Q: What surface does this minibinder cover on its target, a DUF4440 domain-containing protein from a Deltaproteobacteria bacterium?

Target: MHFRDKNLFVCVSAFAIIFSGCASNEPPDQQSELKTIIAKYNNAIVEAYKNQNFEYLTQVATEEELNKIGIIINSYRQSDQIMEAEIRKIDFREVKIDGDKAVVKTSEDWSYRWLNYKTGQEVEPPQDIHYELLYQVIKKDGKWLVDAVEEIKEGNKS

Starting binder: SRRERIARQYRAAVRQYQRSVEEAIRELRAAGASEEEIQRAVRRIRKNYEYALRFFLREYLRAEEE

Folding the sequences together gives this model.
């Protein structure tokens, strides 16, 4: 039957995009560590929206950021909708580190569609969206956590 | 339409906000909290929901009219 695609060990080798300049993703510095946590955060966001469960974010985000995402997820749920998302591309434009705080700017391409929460049926087809984002990241107990995500206005295009 | 979907999501967030404020006031008064403590909690709730409402407004404006 469907036999063994029961994800025996699907380690989610999520299509995490490590920039091509460095094939091995070795972290000799904090820039690599920050890019990794942002990639993990974005993969966790995809899961949180699909499963409508902000617990996917607890290891990658602060409580302040979790509260904001939780409100959004609950609004989707109360309106009978699920967002199913796919990350197409993340370009890291700038990484600035100051002690236990960092700011990371990205350009991101996403695709997402909307499903009905109760039936699982697609109610809106995939839509491509481009974001210019600023991540505020803080280090707590030796771990970098996303504390805020904001759209960069280019001329305030969000 | 996409704008109708976002409007529904926005309205759900408004309803959540109203319920959260009412529940917080009721629970804090029952626990004997001071007026200052109650106002601080309400301000925190409002700040969090203002973020979500602005997010939905941006999404609404981004969506093409149909």
């Amino acid at each position: 039957m469907h036999f063994r695609d029961k994800n025996l060990f699907v380690c989610v080798s999520a299509f995490a995009i490590i920039f091509s300049g460095c094939a091995s993703n070795e972290p000799p510095d904090q820039q690599s560590e920050l890019k990794t946590i942002i990639a993990k955060y974005n993969n966790a966001i995809v899961e949180a929206y699909k499963n409508q469960n902000f617990e996917y974010l607890t290891q990658v985000a602060t409580e302040e950021e979790l509260n904001k995402i939780g409100i959004i997820i609950n609004s989707y749920r109360q309106s009978d909708q699920i967002m199913e998302a796919e990350i197409r591309k993340i370009d890291f434009r700038e990484v600035k580190i100051d002690g236990d705080k960092a700011v990371v700017k990205t350009s991101e391409d996403w695709s997402y569609r909307w499903l009905n929460y109760k039936t699982g049926q697609e109610v809106e087809p995939p839509q491509d969206i481009h974001y210019e984002l600023l991540y505020q990241v803080i280090k707590k107990d030796g771990k970098w956590l996303v504390d805020a995500v904001e759209e960069i206005k280019e001329g305030n295009k969000s | 339409s996409r704008r109708e979907r976002i409007a529904r999501q926005y309205r759900a967030a408004v309803r959540q906000y109203q319920r959260s404020v009412e529940e917080a006031i009721r629970e804090l008064r029952a626990a004997g909290a001071s007026e200052e403590e109650i106002q601080r909690a309400v301000r925190r709730i409002r700040k969090n929901y203002e973020y979500a409402l602005r997010f939905f407004l941006r999404e609404y404006l981004r969506a093409e009219e149909e």

A: Its two helices cover a helical stretch of the target, including Ile71, Ile72 and Tyr76, and neighboring strands bearing Trp114 and Glu151. All structures and binding effects here are computed, not measured.

Q: The starting binder is the baseline. What about R5Y, Q9K and A12L, in helix 1? Arg5 touches the target's Gln81 and Trp114 and salt-bridges Glu124, Gln9 meets Tyr76, Trp114 and Gln81, and Ala12 touches Ser75.

A: Predicted affinity decreases sharply. The candidate cannot be placed reliably, so contacts offer no explanation.

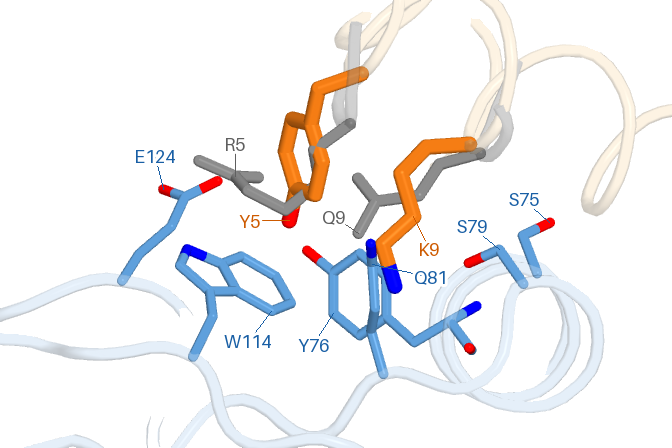
Q9K and R5Y on the baseline pose near the target's Gln81 and Trp114, with old side chains gray, new ones orange and target residues blue. Only one of the repeated predictions is pictured each time, with dashes for its possible hydrogen bonds; a bond that most other predictions lack is treated as absent in the text.

Q: And F55A with R58M, in helix 2? Phe55 rests on the target's Ile72, and Arg58 lies near the similarly charged Lys153.

A: Predicted binding is reduced. Neither new residue holds a contact, and the binder shifts. Losing the ring over Ile72 may outweigh any relief from repulsion.

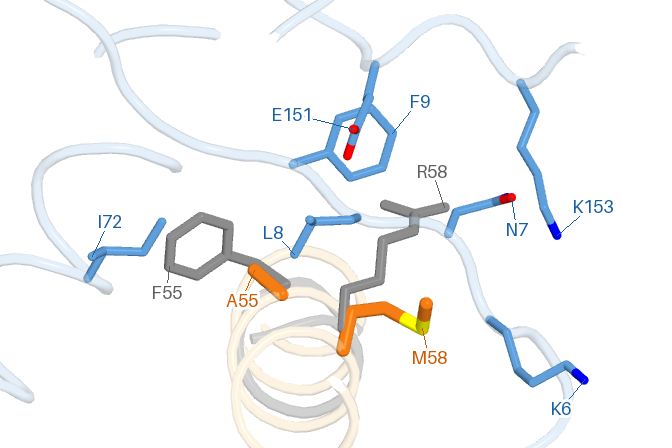
R58M and F55A with the target's Ile72, Glu151 and Lys153.

Q: What of R11E and F55P? Arg11, in helix 1, has no steady partner, while Phe55 covers the target's Ile72.

A: This is a far poorer predicted binder, with no dependable placement. Proline removes the ring and may disrupt the helix.

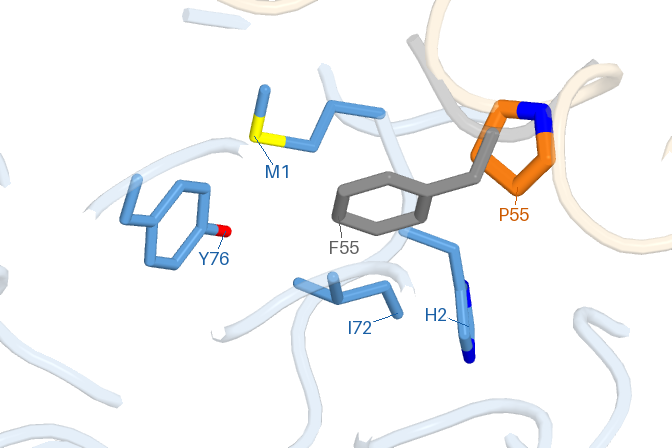
F55P with the target's Ile72 and Tyr76.

Q: How about R5E, Y51L and R58E? Arg5 pairs with the target's Glu124, Tyr51 touches Lys68 and hydrogen-bonds to Val149's backbone, and Arg58 neighbors Lys153.

A: They are predicted to impair binding severely, leaving the pose uncertain. Possibly Glu5 repels the target's Glu124, and leucine cannot supply tyrosine's hydrogen bond.

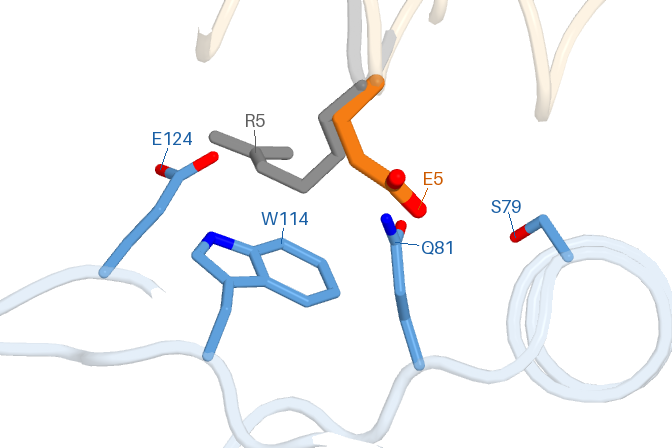
R5E on the baseline pose near the target's Trp114 and Glu124.

Q: What about N48D and A52V, in helix 2? Asn48 grazes the target's Glu64, Asn67 and Ile71, and Ala52 touches Ile71.

A: Predicted binding is improved, and this becomes the baseline. Val52 reaches the target's Lys68, Ile71 and Ile72, while Asp48 stays peripheral. The binder's Arg58 gains a salt bridge to Glu151, though its Phe56 loses Ile72. Valine plausibly fills the greasy patch better, but neither swap is isolated.

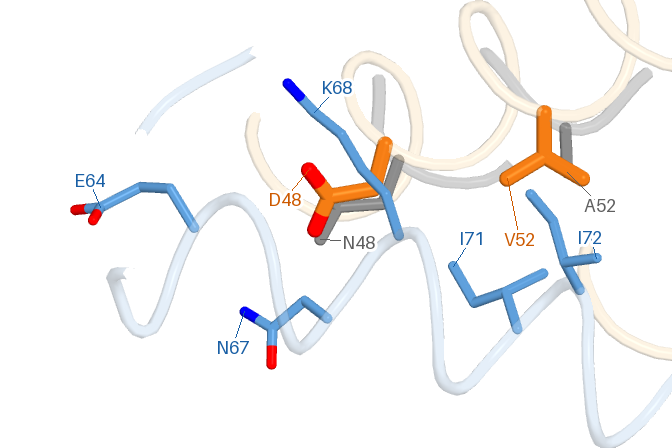
N48D and A52V with the target's Lys68, Ile71 and Ile72.

Q: And Y51L, R62Y and E66G? Tyr51 holds the target's Lys68 and Val149, Arg62 touches Ile129 and salt-bridges Glu151, and the terminal Glu66 has no steady partner.

A: Predicted affinity decreases greatly. Leu51 and Gly66 hold nothing, and Tyr62 only brushes the target's Glu154 and Asn156. The lost hydrogen bond and salt bridge are likely costs.

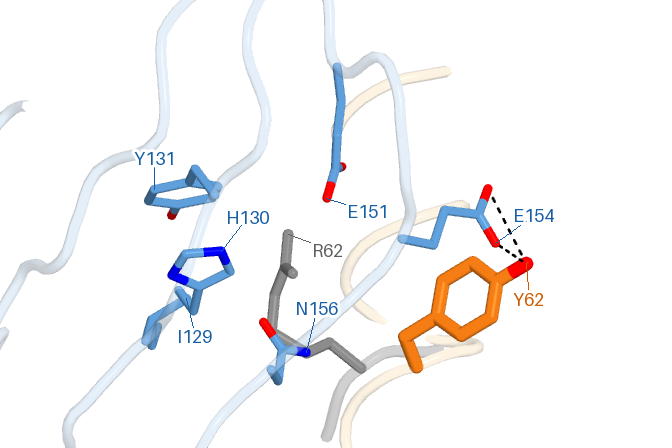
R62Y with the target's Ile129, Glu151 and Glu154.

Q: What of R5N, Q9F and R15E, in helix 1? Arg5 contacts the target's Gln81, Trp114 and Glu124, Gln9 touches Tyr76 and hydrogen-bonds to Gln81, and Arg15 is unengaged.

A: This is a better predicted binder and the new baseline. Phe9 nestles among the target's Ser75, Tyr76, Gln81 and Trp114, Asn5 hydrogen-bonds to Gln81, and Glu15 stays free. The binder's Arg2, Ile6 and Ala12 gain contacts with Pro125, Trp114 and Gln78, respectively. A ring probably suits these aromatic neighbors, though the swaps share the credit.

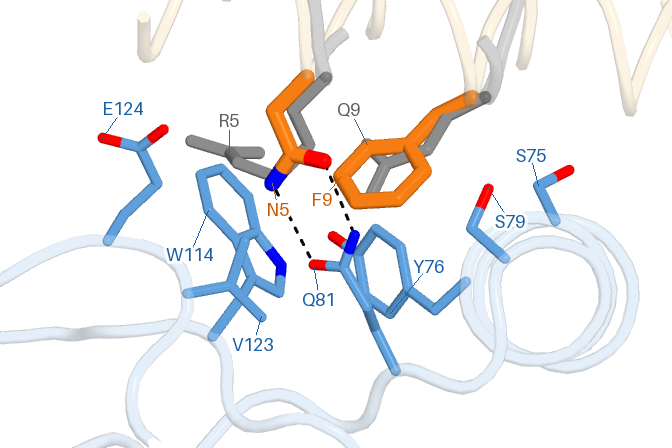
Q9F and R5N with the target's Tyr76, Gln81 and Trp114.

Q: How about F9D and D48N? Phe9 sits against the target's Tyr76 and Trp114, and Asp48 skims Asn67, Lys68 and Ile71.

A: Predicted binding is greatly reduced, and no reliable pose emerges. Burying a charge beside aromatic rings is probably costly.

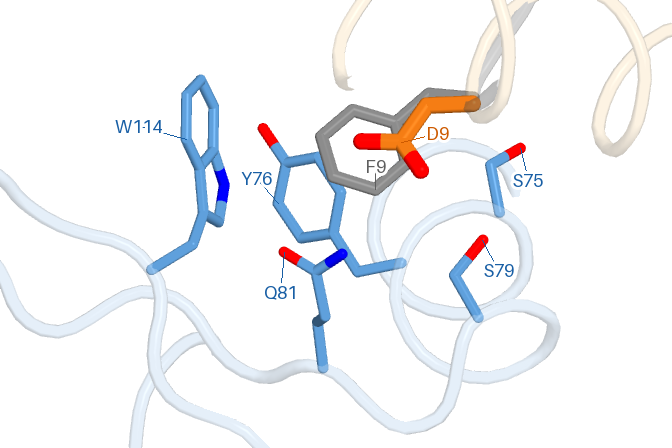
F9D on the baseline pose near the target's Tyr76 and Trp114.

Q: And R2Y, D48E and Y49P? Arg2, starting helix 1, hydrogen-bonds to the target's Glu124, Pro125 and Gln127, Asp48 grazes Asn67, Lys68 and Ile71, and Tyr49 leans on Ile71.

A: The candidate is a much poorer predicted binder. Tyr2 loses the target's Pro125 but adds Tyr112 and Trp114, Glu48 meets Asn67 and Lys68, and Pro49 retains Ile71. These contacts hardly explain the drop; proline may strain helix 2.

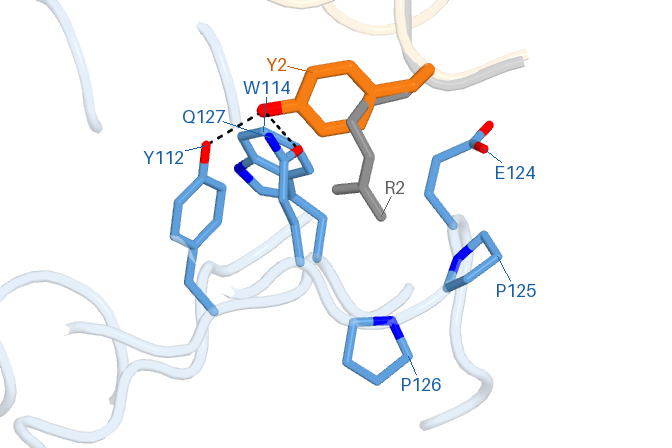
R2Y with the target's Tyr112, Glu124 and Gln127.

Q: What about F9M, A12E and R62I? Phe9 adjoins the target's Tyr76 and Trp114, Ala12 touches Ser75 and Gln78, and Arg62 meets Ile129, Tyr131 and Glu151.

A: Predicted affinity decreases steeply, with no trustworthy placement. Glutamate may crowd alanine's spot, methionine lacks a ring, and isoleucine cannot form a salt bridge.

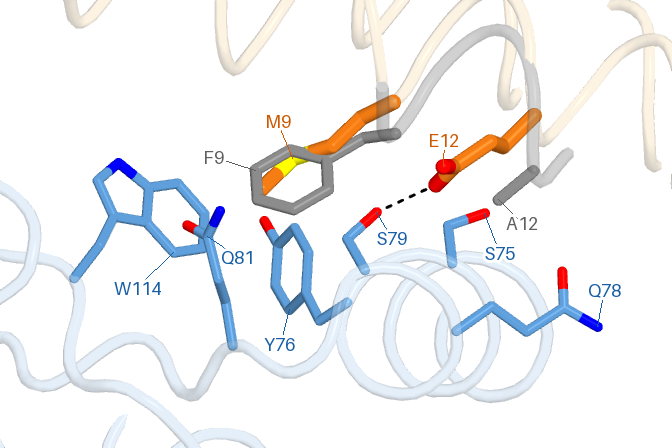
F9M and A12E with the target's Ser75, Tyr76 and Gln78.

Q: What of R2V, F9L and Y49E? Arg2 bonds to the target's Glu124, Pro125 and Gln127, Phe9 contacts Ser75, Tyr76, Gln81 and Trp114, and Tyr49 covers Ile71.

A: They are predicted to impair binding markedly. Val2 touches the target without hydrogen bonds, Leu9 keeps only Tyr76 and Trp114, and Glu49 leaves Ile71. Both polar anchoring and nonpolar coverage seem to suffer.

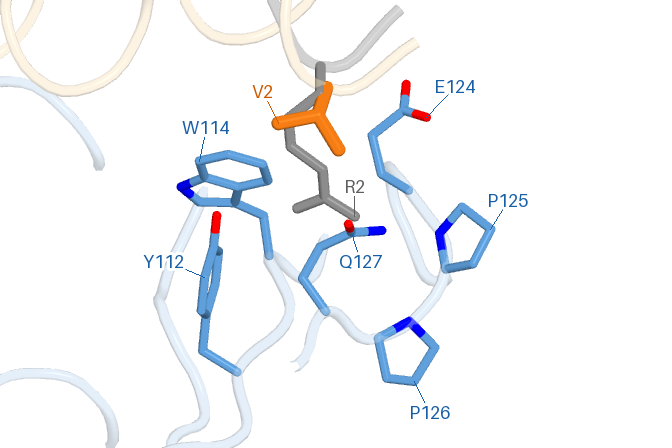
R2V with the target's Trp114, Glu124 and Gln127.

Q: And N5R, F9Q and F56L? Asn5 bonds to the target's Gln81, Phe9 lies against Tyr76 and Trp114, and Phe56, in helix 2, spans Ile72, Ser75 and Tyr76.

A: Predicted binding is much reduced. Arg5 regains its salt bridge to the target's Glu124, but Gln9 retains only Tyr76, and Leu56 just brushes Ser75 and Tyr76. The bridge apparently cannot replace the rings.

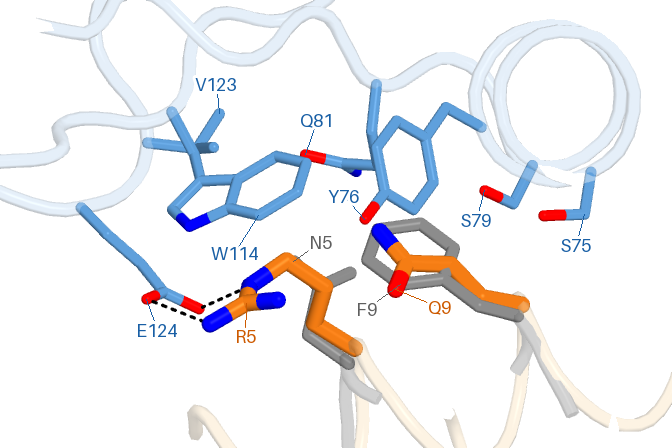
F9Q and N5R with the target's Tyr76, Trp114 and Glu124.

Q: How about R2A, V52I and F55L? Arg2 holds the target's Glu124, Pro125 and Gln127, Val52 touches Lys68, Ile71 and Ile72, and Phe55 covers Ile72.

A: Predicted affinity decreases. Ile52 keeps valine's partners, but Ala2 retains only a backbone bond to the target's Glu124, and Leu55 scarcely reaches Ile72. The shorter side chains are the likelier causes.

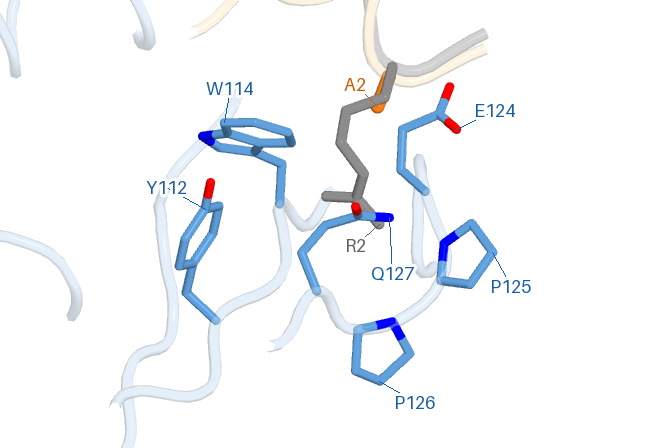
R2A with the target's Glu124, Pro125 and Gln127.

Q: What about F9Q and F56L alone? Both rings touch the target's Ser75 and Tyr76, with Phe9 also on Gln81 and Trp114, and Phe56 on Ile72.

A: This is a far poorer predicted binder. Gln9 touches the target's Tyr76 and Trp114 and hydrogen-bonds to Ser79 and Gln81, while Leu56 makes only glancing contact. With the binder's Asn5 retained, the drop points to losing one or both rings.

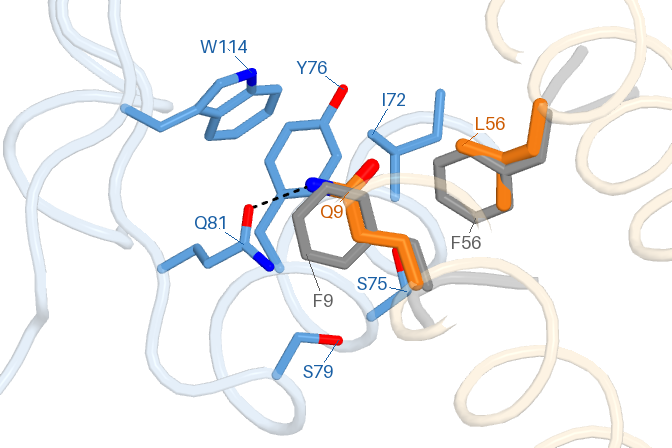
F9Q and F56L with the target's Ile72, Tyr76 and Trp114.

Q: And N5R, R58P and R62H? Asn5 meets the target's Gln81 and Glu124, Arg58 grazes Glu151 and Lys153, and Arg62 touches Ile129 and Tyr131 and salt-bridges Glu151.

A: The swaps are predicted to impair binding substantially. Arg5 pairs with the target's Glu124 and Pro58 meets Tyr112, but His62 only skims Glu151. The binder shifts, and its Arg2 loses Pro125 and Gln127. A proline-distorted helix and the lost Glu151 bridge may both contribute.

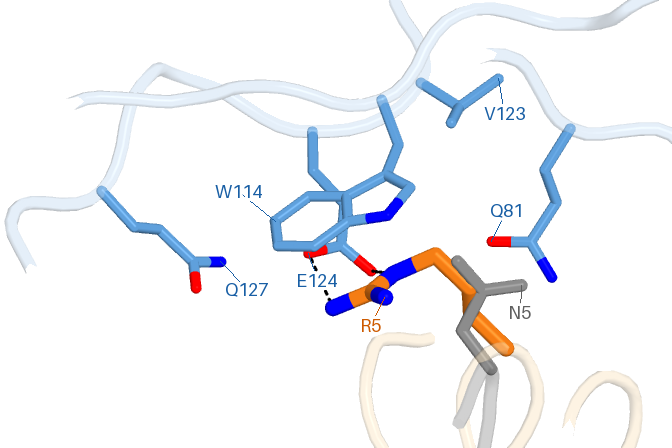
N5R with the target's Gln81, Trp114 and Glu124.

Q: What of N5R, F9Q and D48Q? Asn5 bonds to the target's Gln81, Phe9 adjoins Tyr76 and Trp114, and Asp48 skims Asn67, Lys68 and Ile71.

A: Predicted affinity decreases sharply. Arg5 bridges to the target's Glu124 and Gln48 bonds to Glu64, but Gln9 keeps only Tyr76, and the binder's Ile6 loses Trp114. The binder's Phe56 is intact here, which suggests that Phe9 matters in its own right.

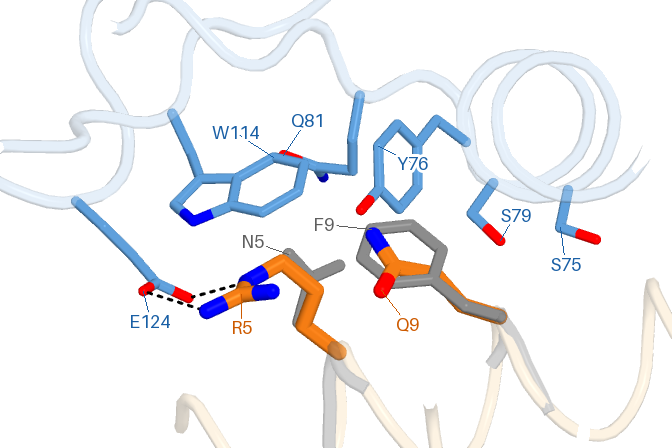
F9Q and N5R near the target's Tyr76 and Trp114, with the baseline laid onto the candidate's pose.

Q: Which design comes out best?

A: The one carrying R5N, Q9F, R15E, N48D and A52V, a far better predicted binder than the start, with a confidently modelled interface: SRRENIARFYRAAVEQYQRSVEEAIRELRAAGASEEEIQRAVRRIRKDYEYVLRFFLREYLRAEEE

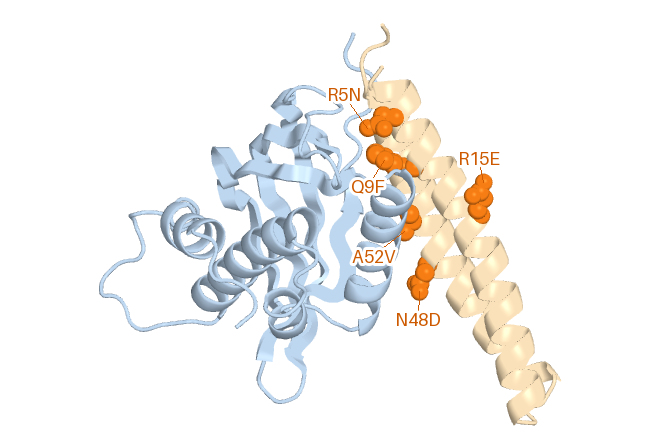
The final complex, with the target pale blue, the binder pale orange and side chains that differ from the start as orange spheres.

Q: What does this target want from a binder?

A: The predictions favor a nonpolar core: the binder's Phe9 against the target's Tyr76 and Trp114, Phe56 over Ile72 and Tyr76, and Tyr49, Val52 and Phe55 covering Ile71 and Ile72, with a small Ala12 beside Ser75. Around it they favor polar anchors: the binder's Arg2 to the target's Pro125 and Gln127, Asn5 to Gln81, Tyr51 to Val149's backbone, and Arg62 to Glu151. They disfavor prolines in helix 2, smaller or charged replacements for the rings, and removing those anchoring arginines. Since the swaps come in groups, each position's share remains an inference.